The target was a DUF4145 domain-containing protein from Candidatus Berkelbacteria, possibly a single domain of it: MGFWGWLFGVSGHKKIDIDWLEIESRQRQIEALPKQGQLGYKQAIVEYDKLIDGLMKELITGTTFAERLKGLRAKFPKGLYSSLWKAHIKRNELVHDSGSYVADWELMDFMRSYRDSVSFLRSLSIR

The starting binder was a nanobody: QVQLVESGGGLVQAGGSLRLSCAASRRSFFLLTMAWFRQAPGKEREFVAKIGGSGDITTYGDSVKGRFTISRDNAEYLVYLQMDSLKPEDTAVYYCAAKRSFSARLTAEAFDYWGQGTQVTVSS

The predicted pose of the binder on its target:
């Protein structure tokens, strides 16, 4: 069973065909949200998290974001894996407390973590 | 939780034009890939056209390329299918569909939400 078989829970070969043009278009829209200030930043974090989850659903089986991310742990660069987890946890907190202030540098770090994660997942899917 | 309602179907002469509309509920419209499918009697659903969430990425089925145009108005939660140079073989029930997945597949199984359809009949 090859790498793709264990990632997707399938014992055969199946070509993974992700709509990367749509992903890139969606990224551009998300990256424009911070121009609207703190609320735009928070919305960008929420939308990026959805984008990552949608990508992982095409790459690996699992019922939750956490299960899918854990399933990709062995492939993720160690630092990026940790950074994506932190971003996801913060996103969960933002959904529950939409009025909380988050420092701009912290929001920028989360955006970078999501951005780098999309790039990594792309590199993984074309191999 | 996305509700889709098609309109604009009807009877039209061959060579004519028709514009279909699809209204989507606001809650899940943003950034969804939207598509039109059609189904003629006794046939399987056929992909017609797809438009990405931003509206700048479109794909067409071979049988309609050059004659049909998909577009969207995200402010009004609308997707359109402009159908020009209509032929009798375009006769079908047309369905609006949406998907959450980022699969590049354009088969009906890749789409999560469906309208009830609108009939288009093209007479010769």
């Amino acid at each position: 069973m090859g790498f793709w078989g264990w990632l997707f829970g399938v014992s055969g070969h199946k070509k993974i065909d992700i709509d990367w043009l749509e992903i890139e278009s969606r990224q551009r829209q998300i990256e424009a949200l911070p121009k609207q200030g703190q609320l735009g930043y928070k919305q960008a974090i929420v939308e990026y998290d959805k984008l990552i989850d949608g990508l992982m659903k095409e790459l690996i089986t699992g019922t939750t974001f956490a299960e899918r991310l854990k399933g990709l742990r062995a492939k993720f660069p160690k630092g990026l894996y940790s950074s994506l987890w932190k971003a996801h946890i913060k996103r969960n907190e933002l959904v529950h407390d939409s009025g909380s202030y988050v420092a701009d540098w912290e929001l920028m770090d989360f955006m970078r973590s999501y951005r780098d994660s999309v790039s990594f997942l792309r590199s993984l899917s074309i191999r | 939780q996305v509700q889709l309602v098609e309109s604009g179907g009807g009877l039209v002469q061959a060579g004519g034009s028709l514009r279909l509309s699809c209204a989507a509920s606001r809650r899940s419209f943003f950034l969804l890939t939207m598509a039109w499918f059609r189904q003629a009697p006794g046939k399987e659903r056929e992909f017609v056209a797809k438009i990405g969430g931003s509206g700048d990425i479109t794909t067409y089925g071979d049988s309609v390329k050059g004659r049909f145009t998909i577009s969207r108005d995200n402010a009004e939660y609308l997707v359109y299918l402009q159908m020009d140079s209509l032929k009798p073989e375009d006769t079908a029930v047309y369905y609006c569909a949406a998907k959450r997945s980022f699969s590049a597949r354009l088969t009906a199984e890749a789409f999560d939400y469906w309208g009830q359809g609108t009939q288009v009949t093209v007479s010769s």

Residues are numbered sequentially along each chain, without an antibody scheme. The target site comprised a loop at Asp17 to Asp19 and helical stretches from Leu21 to Gln29 and Glu47 to Glu58. The binder's CDR2 met target Asp19 and the first stretch, mostly through polar contacts, while CDR1 rested against target Arg26. CDR3 paired with the loop's backbone and reached both helical stretches.

All structures were predicted, and every change in binding was judged from a model's assessment of the interface, not measured.

## Variant 1: I57M

With I57M, computed binding went down, and the starting design remained the template, the best design so far. Ile57 in CDR2 lay against target Leu21, and so did methionine. The contacts did not explain the drop, though a more flexible side chain may have fitted less snugly.

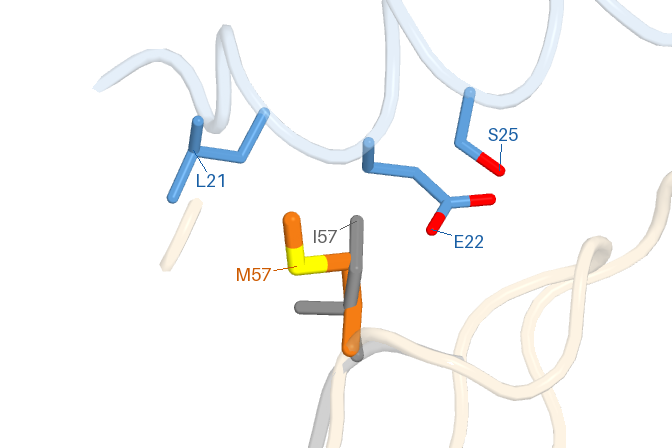
I57M beside target Leu21, Glu22 and Ser25, with the old side chain gray, the new one orange and target residues blue. Throughout, dashed lines are the polar contacts of just the one model drawn; the description keeps to bonds found in a majority of the models.

## Variant 2: G52Q

G52Q lowered computed binding and was discarded. Gly52 in CDR2 had only grazed target Glu22, whereas glutamine pressed against it. Binder Thr33 gained a hydrogen bond to that glutamate, and binder Phe30 reached target Gln29. However, backbone hydrogen bonds from binder Gly53 to target Glu22 and from binder Ser103 to target Glu58 disappeared, suggesting that the added bulk shifted the loops.

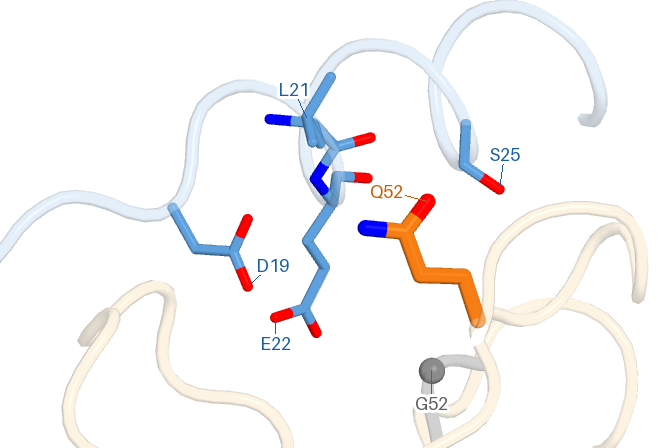
G52Q with target Asp19, Leu21, Glu22 and Ser25.

## Variant 3: G53K+F102L+A104N

Computed binding fell sharply with G53K+F102L+A104N, and none of the mutations was kept. In the template, the backbones of Gly53, Phe102 and Ala104 bonded to target Glu22, Asp19 and Asp17, respectively. The variant could not be placed reliably on the target, so there were no new contacts to read, and no single mutation could be blamed.

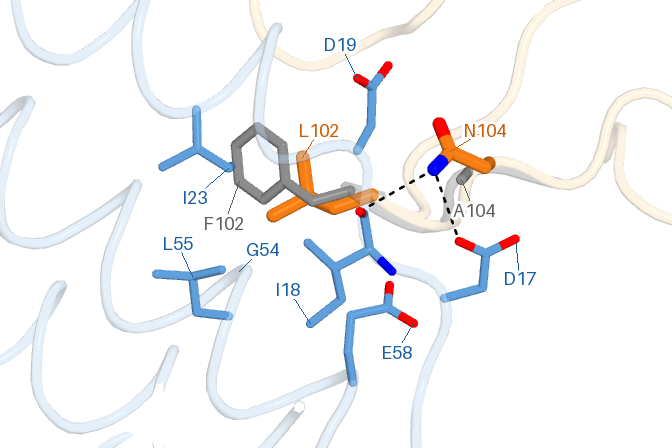
F102L and A104N near target Asp17, Asp19, Ile23 and Glu58.

## Variant 4: F102R

F102R sent computed binding far down and was dropped. The ring of Phe102 in CDR3 had nestled among target Ile23, Arg26, Leu51 and Gly54, and with arginine no dependable complex emerged. A positive charge probably suited this largely nonpolar pocket poorly, especially beside the target's own arginine.

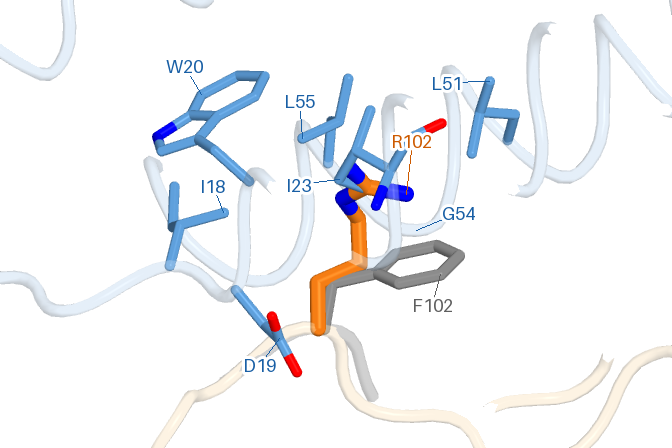
F102R laid onto the template's pose, near target Ile23, Leu51, Gly54 and Leu55.

## Variant 5: F102S

For F102S, computed binding also dropped steeply, so the template kept Phe102. The binder's placement again became uncertain. Serine is small and polar, and presumably could not replace the ring's hydrophobic contact with target Ile23 and Leu51.

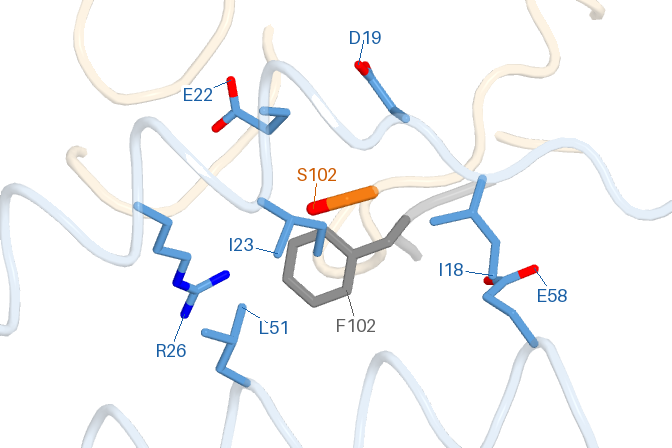
F102S overlaid on the template's pose, with target Ile23, Arg26 and Leu51.

## Variant 6: S54T

S54T raised computed binding, and this variant became the template. Ser54 in CDR2 had hydrogen-bonded to target Ser25. Threonine kept that bond and also fitted against target Ser25, Arg26 and Gln29. Its extra methyl group apparently supplied useful packing while the hydroxyl still did its job. The gain came despite the loss of a salt bridge between binder Asp56 and target Arg28.

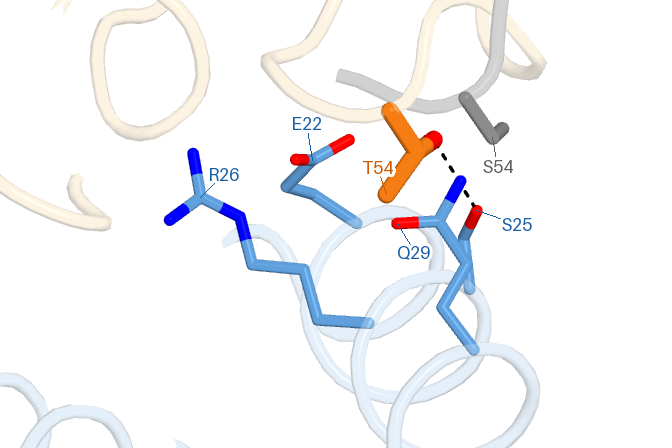
S54T beside target Glu22, Ser25, Arg26 and Gln29.

## Variant 7: S101K

Computed binding went far down with S101K, which was not retained. Serine and lysine at this CDR3 position both made only marginal contact with target Glu58, and binder Asp56 even regained its salt bridge to target Arg28. These contacts left the large loss unexplained. Placing a positive residue near a glutamate had not been enough to pair them.

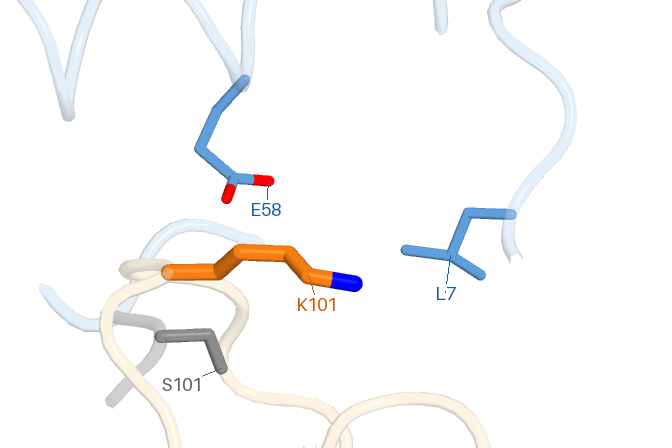
S101K with target Leu7 and Glu58.

## Variant 8: K50Y+D56H+F102N

K50Y+D56H+F102N cut computed binding severely, leaving the template as it was. Binder Lys50 had formed a salt bridge with target Asp19, binder Asp56 had bonded to target Ser25, and binder Phe102 had occupied the pocket. No trustworthy arrangement was found for the variant. Losing the charge pair or putting a polar amide in the pocket could each have hurt, but the effects could not be separated.

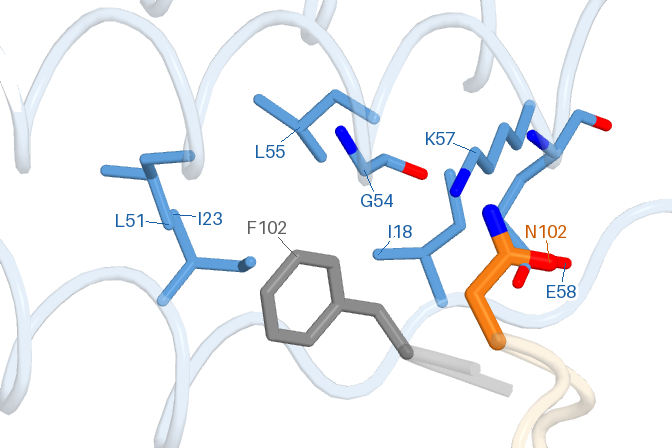
F102N superimposed on the template's pose, near target Ile23, Leu51, Leu55 and Glu58.

## Variant 9: F102L

F102L left computed binding about the same, and Phe102 stayed. Leucine preserved the backbone hydrogen bonds to target Asp19 and Glu58 and the packing against target Ile23 and Gly54. It traded target Arg26 and Leu51 for Leu55, while binder Ser101 gained a hydrogen bond to target Glu58.

The pocket therefore seemed to need hydrophobic bulk more than aromaticity. By inference, leucine alone was unlikely to have caused the collapse of variant 3.

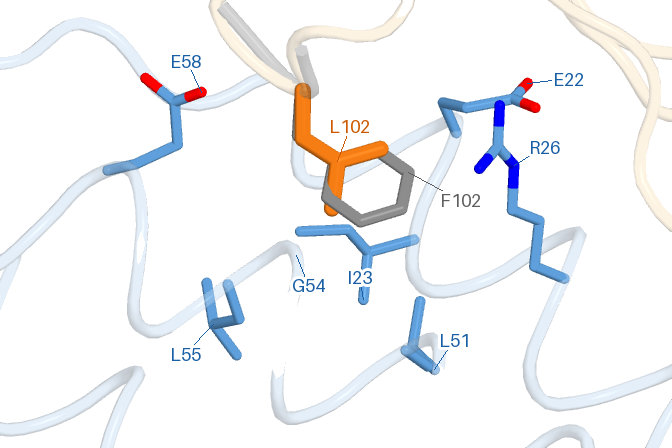
F102L among target Ile23, Arg26, Leu51, Gly54 and Leu55.

## Variant 10: T33V+F102M+A104D

With T33V+F102M+A104D, computed binding plunged, and the set was discarded. In the template, Thr33 in CDR1 had brushed target Arg26, Phe102 had filled the pocket, and Ala104 had lain along target Asp17, Ile18 and Asp19. The variant had no reliable docking position. Repulsion between the new aspartate and the acidic target loop was a plausible cause, although A104D was never tested alone.

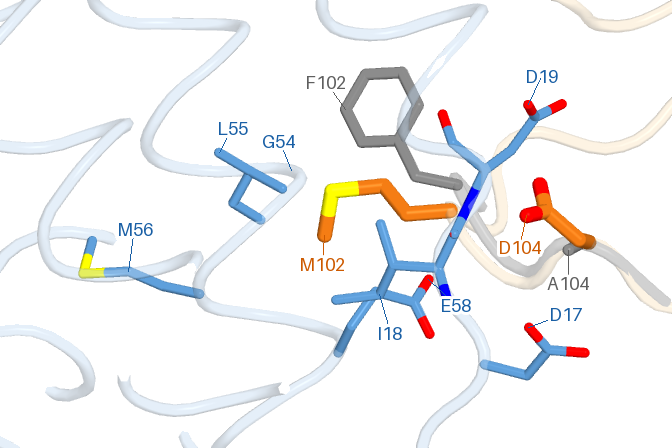
F102M and A104D laid onto the template's pose, with target Asp17, Asp19, Leu55 and Glu58.

## Variant 11: D56S+I57N+A104R

Computed binding went up with D56S+I57N+A104R, and all three mutations entered the template. Binder Ser56 kept the hydrogen bond that aspartate had made to target Ser25. Binder Asn57 still touched target Leu21 and added hydrogen bonds to target Asp19 and Glu22. Binder Arg104 retained the backbone bond to target Asp17 and formed a salt bridge with it, though packing against target Ile18 was lost. Binder Ser101 also bonded to target Glu58.

Together the mutations removed a negative charge, added a positive one and supplied hydrogen-bond donors. That likely suited this acidic surface, but the credit belonged to the set.

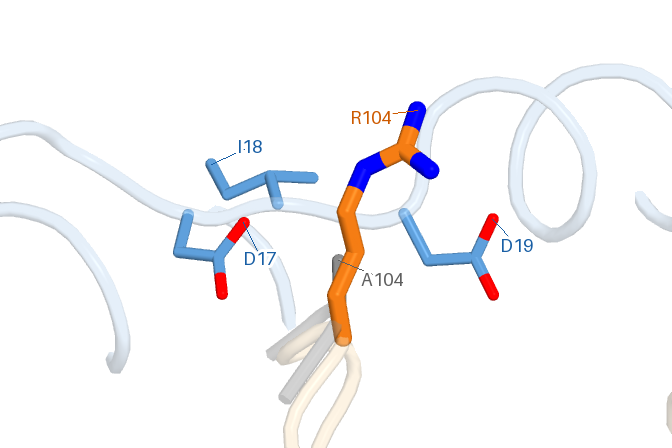
A104R beside target Asp17, Ile18 and Asp19.

## Variant 12: G53N

G53N brought computed binding down sharply, so glycine was kept. The backbone bond from this CDR2 position to target Glu22 survived, but target Arg26 lost both its hydrogen bond with the backbone of binder Leu31 and its packing with binder Thr54. Glycine's small size or conformational freedom may have let those residues settle against the helix.

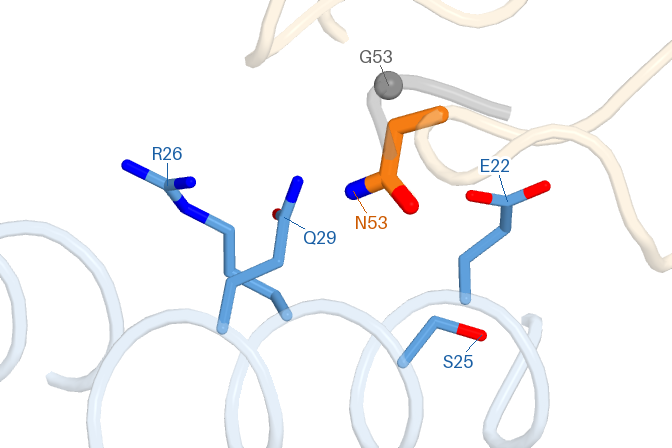
G53N with target Glu22, Ser25, Arg26 and Gln29.

## Variant 13: S103T

Computed binding held roughly steady with S103T, which was not adopted. Ser103 in CDR3 had only skimmed target Asp17, Asp19 and Glu58, and threonine did likewise, also brushing target Ile18. Nearby, binder Phe102 exchanged contact with target Glu22 for Leu55, and binder Ser101 lost its bond to target Glu58. These small shifts may have offset one another.

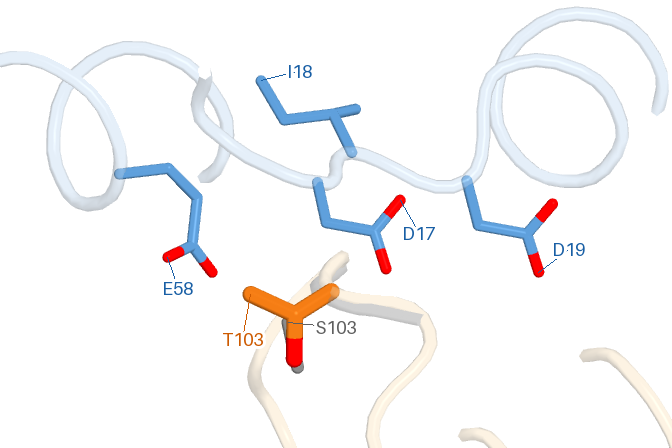
S103T near target Asp17, Ile18, Asp19 and Glu58.

## Variant 14: R104K

R104K made little difference to computed binding, and the template kept arginine. Lysine maintained the backbone bond to target Asp17 and lay along target Asp17, Asp19 and now Ile18, but formed no salt bridge. That particular bridge thus appeared dispensable, at least while the positive charge remained.

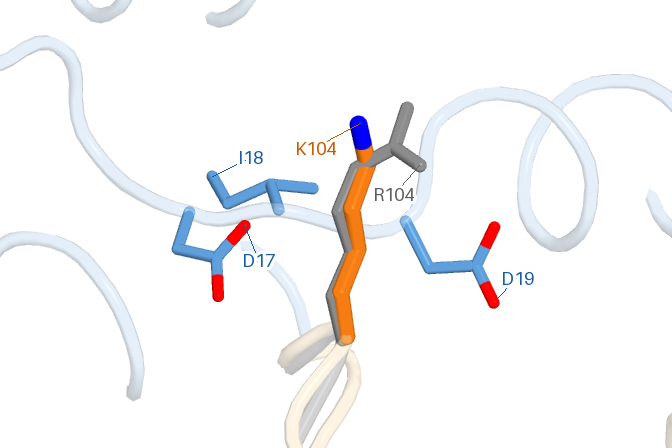
R104K against target Asp17, Ile18 and Asp19.

## Variant 15: F30Y+G52N+R105Y

F30Y+G52N+R105Y drove computed binding far down and was set aside. Binder Phe30 had rested on target Gln29, while binder Gly52 and Arg105 had lightly touched target Glu22 and Asp17, respectively. The variant's position on the target was too uncertain to interpret. Crowding at binder position 52 would have been consistent with G52Q, but either of the other mutations could have contributed.

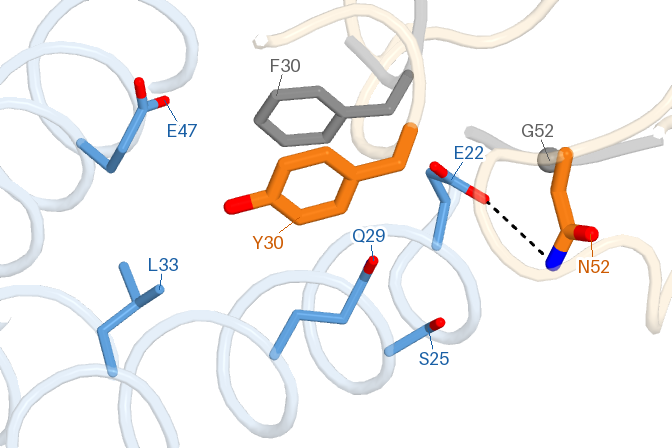
F30Y and G52N with target Glu22, Ser25, Gln29 and Glu47.

## Variant 16: F30H

With F30H, computed binding rose, and the mutation was carried forward. Phe30 in CDR1 had leaned on target Gln29, whereas histidine lay against target Glu47 and hydrogen-bonded to it. Binder Phe102 also gained packing with target Glu58. Histidine offers a flat ring that can donate a hydrogen bond, which probably suited this polar edge of the site.

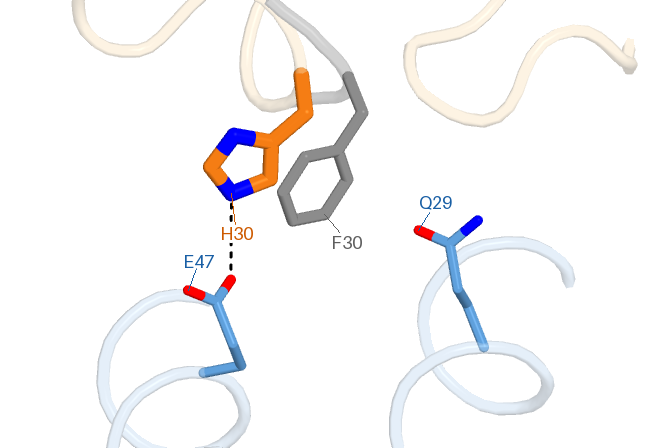
F30H with target Gln29 and Glu47.

## What the predictions favored

Variant 16 was the best design overall. It carried F30H+S54T+D56S+I57N+A104R, and its computed binding stood far above that of the starting nanobody.

Its sequence was: QVQLVESGGGLVQAGGSLRLSCAASRRSFHLLTMAWFRQAPGKEREFVAKIGGTGSNTTYGDSVKGRFTISRDNAEYLVYLQMDSLKPEDTAVYYCAAKRSFSRRLTAEAFDYWGQGTQVTVSS

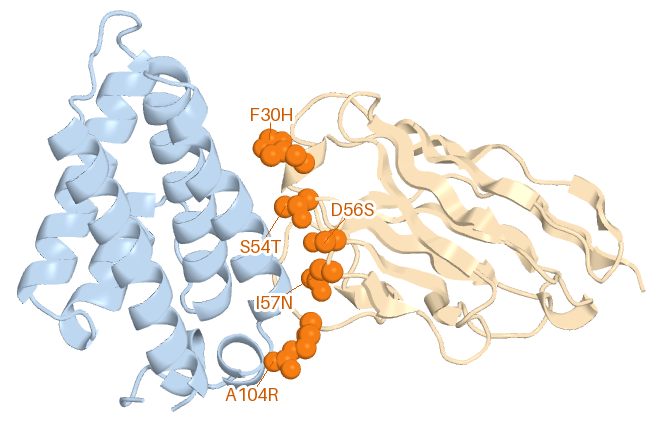
The whole final complex, with the target pale blue, the binder pale orange and side chains that differ from the start as orange spheres.

In CDR3, the predictions favored a bulky hydrophobic residue at position 102, phenylalanine or leucine, in the pocket around target Ile23, Leu51, Gly54 and Leu55. The backbones of binder positions 102 and 104 paired with target Asp19 and Asp17, and arginine or lysine served about equally at 104 beside that acidic loop.

In CDR2, they favored threonine at 54 for combined hydrogen bonding and packing, and accepted the neutral polar pair Ser56 and Asn57, tested only alongside Arg104. Binder Lys50 retained its salt bridge to target Asp19. In CDR1, they preferred histidine at 30, facing target Glu47, with the backbone of Leu31 bonding to target Arg26.

The predictions argued against arginine or serine at binder position 102, lysine at 101, methionine at 57, and the larger residues tried in place of Gly52 and Gly53. An acidic residue at 104 was suspect, though only from a combined change. Overall, they favored a hydrophobic anchor surrounded by hydrogen-bond donors for the target's carboxylates, with those CDR2 glycines left intact.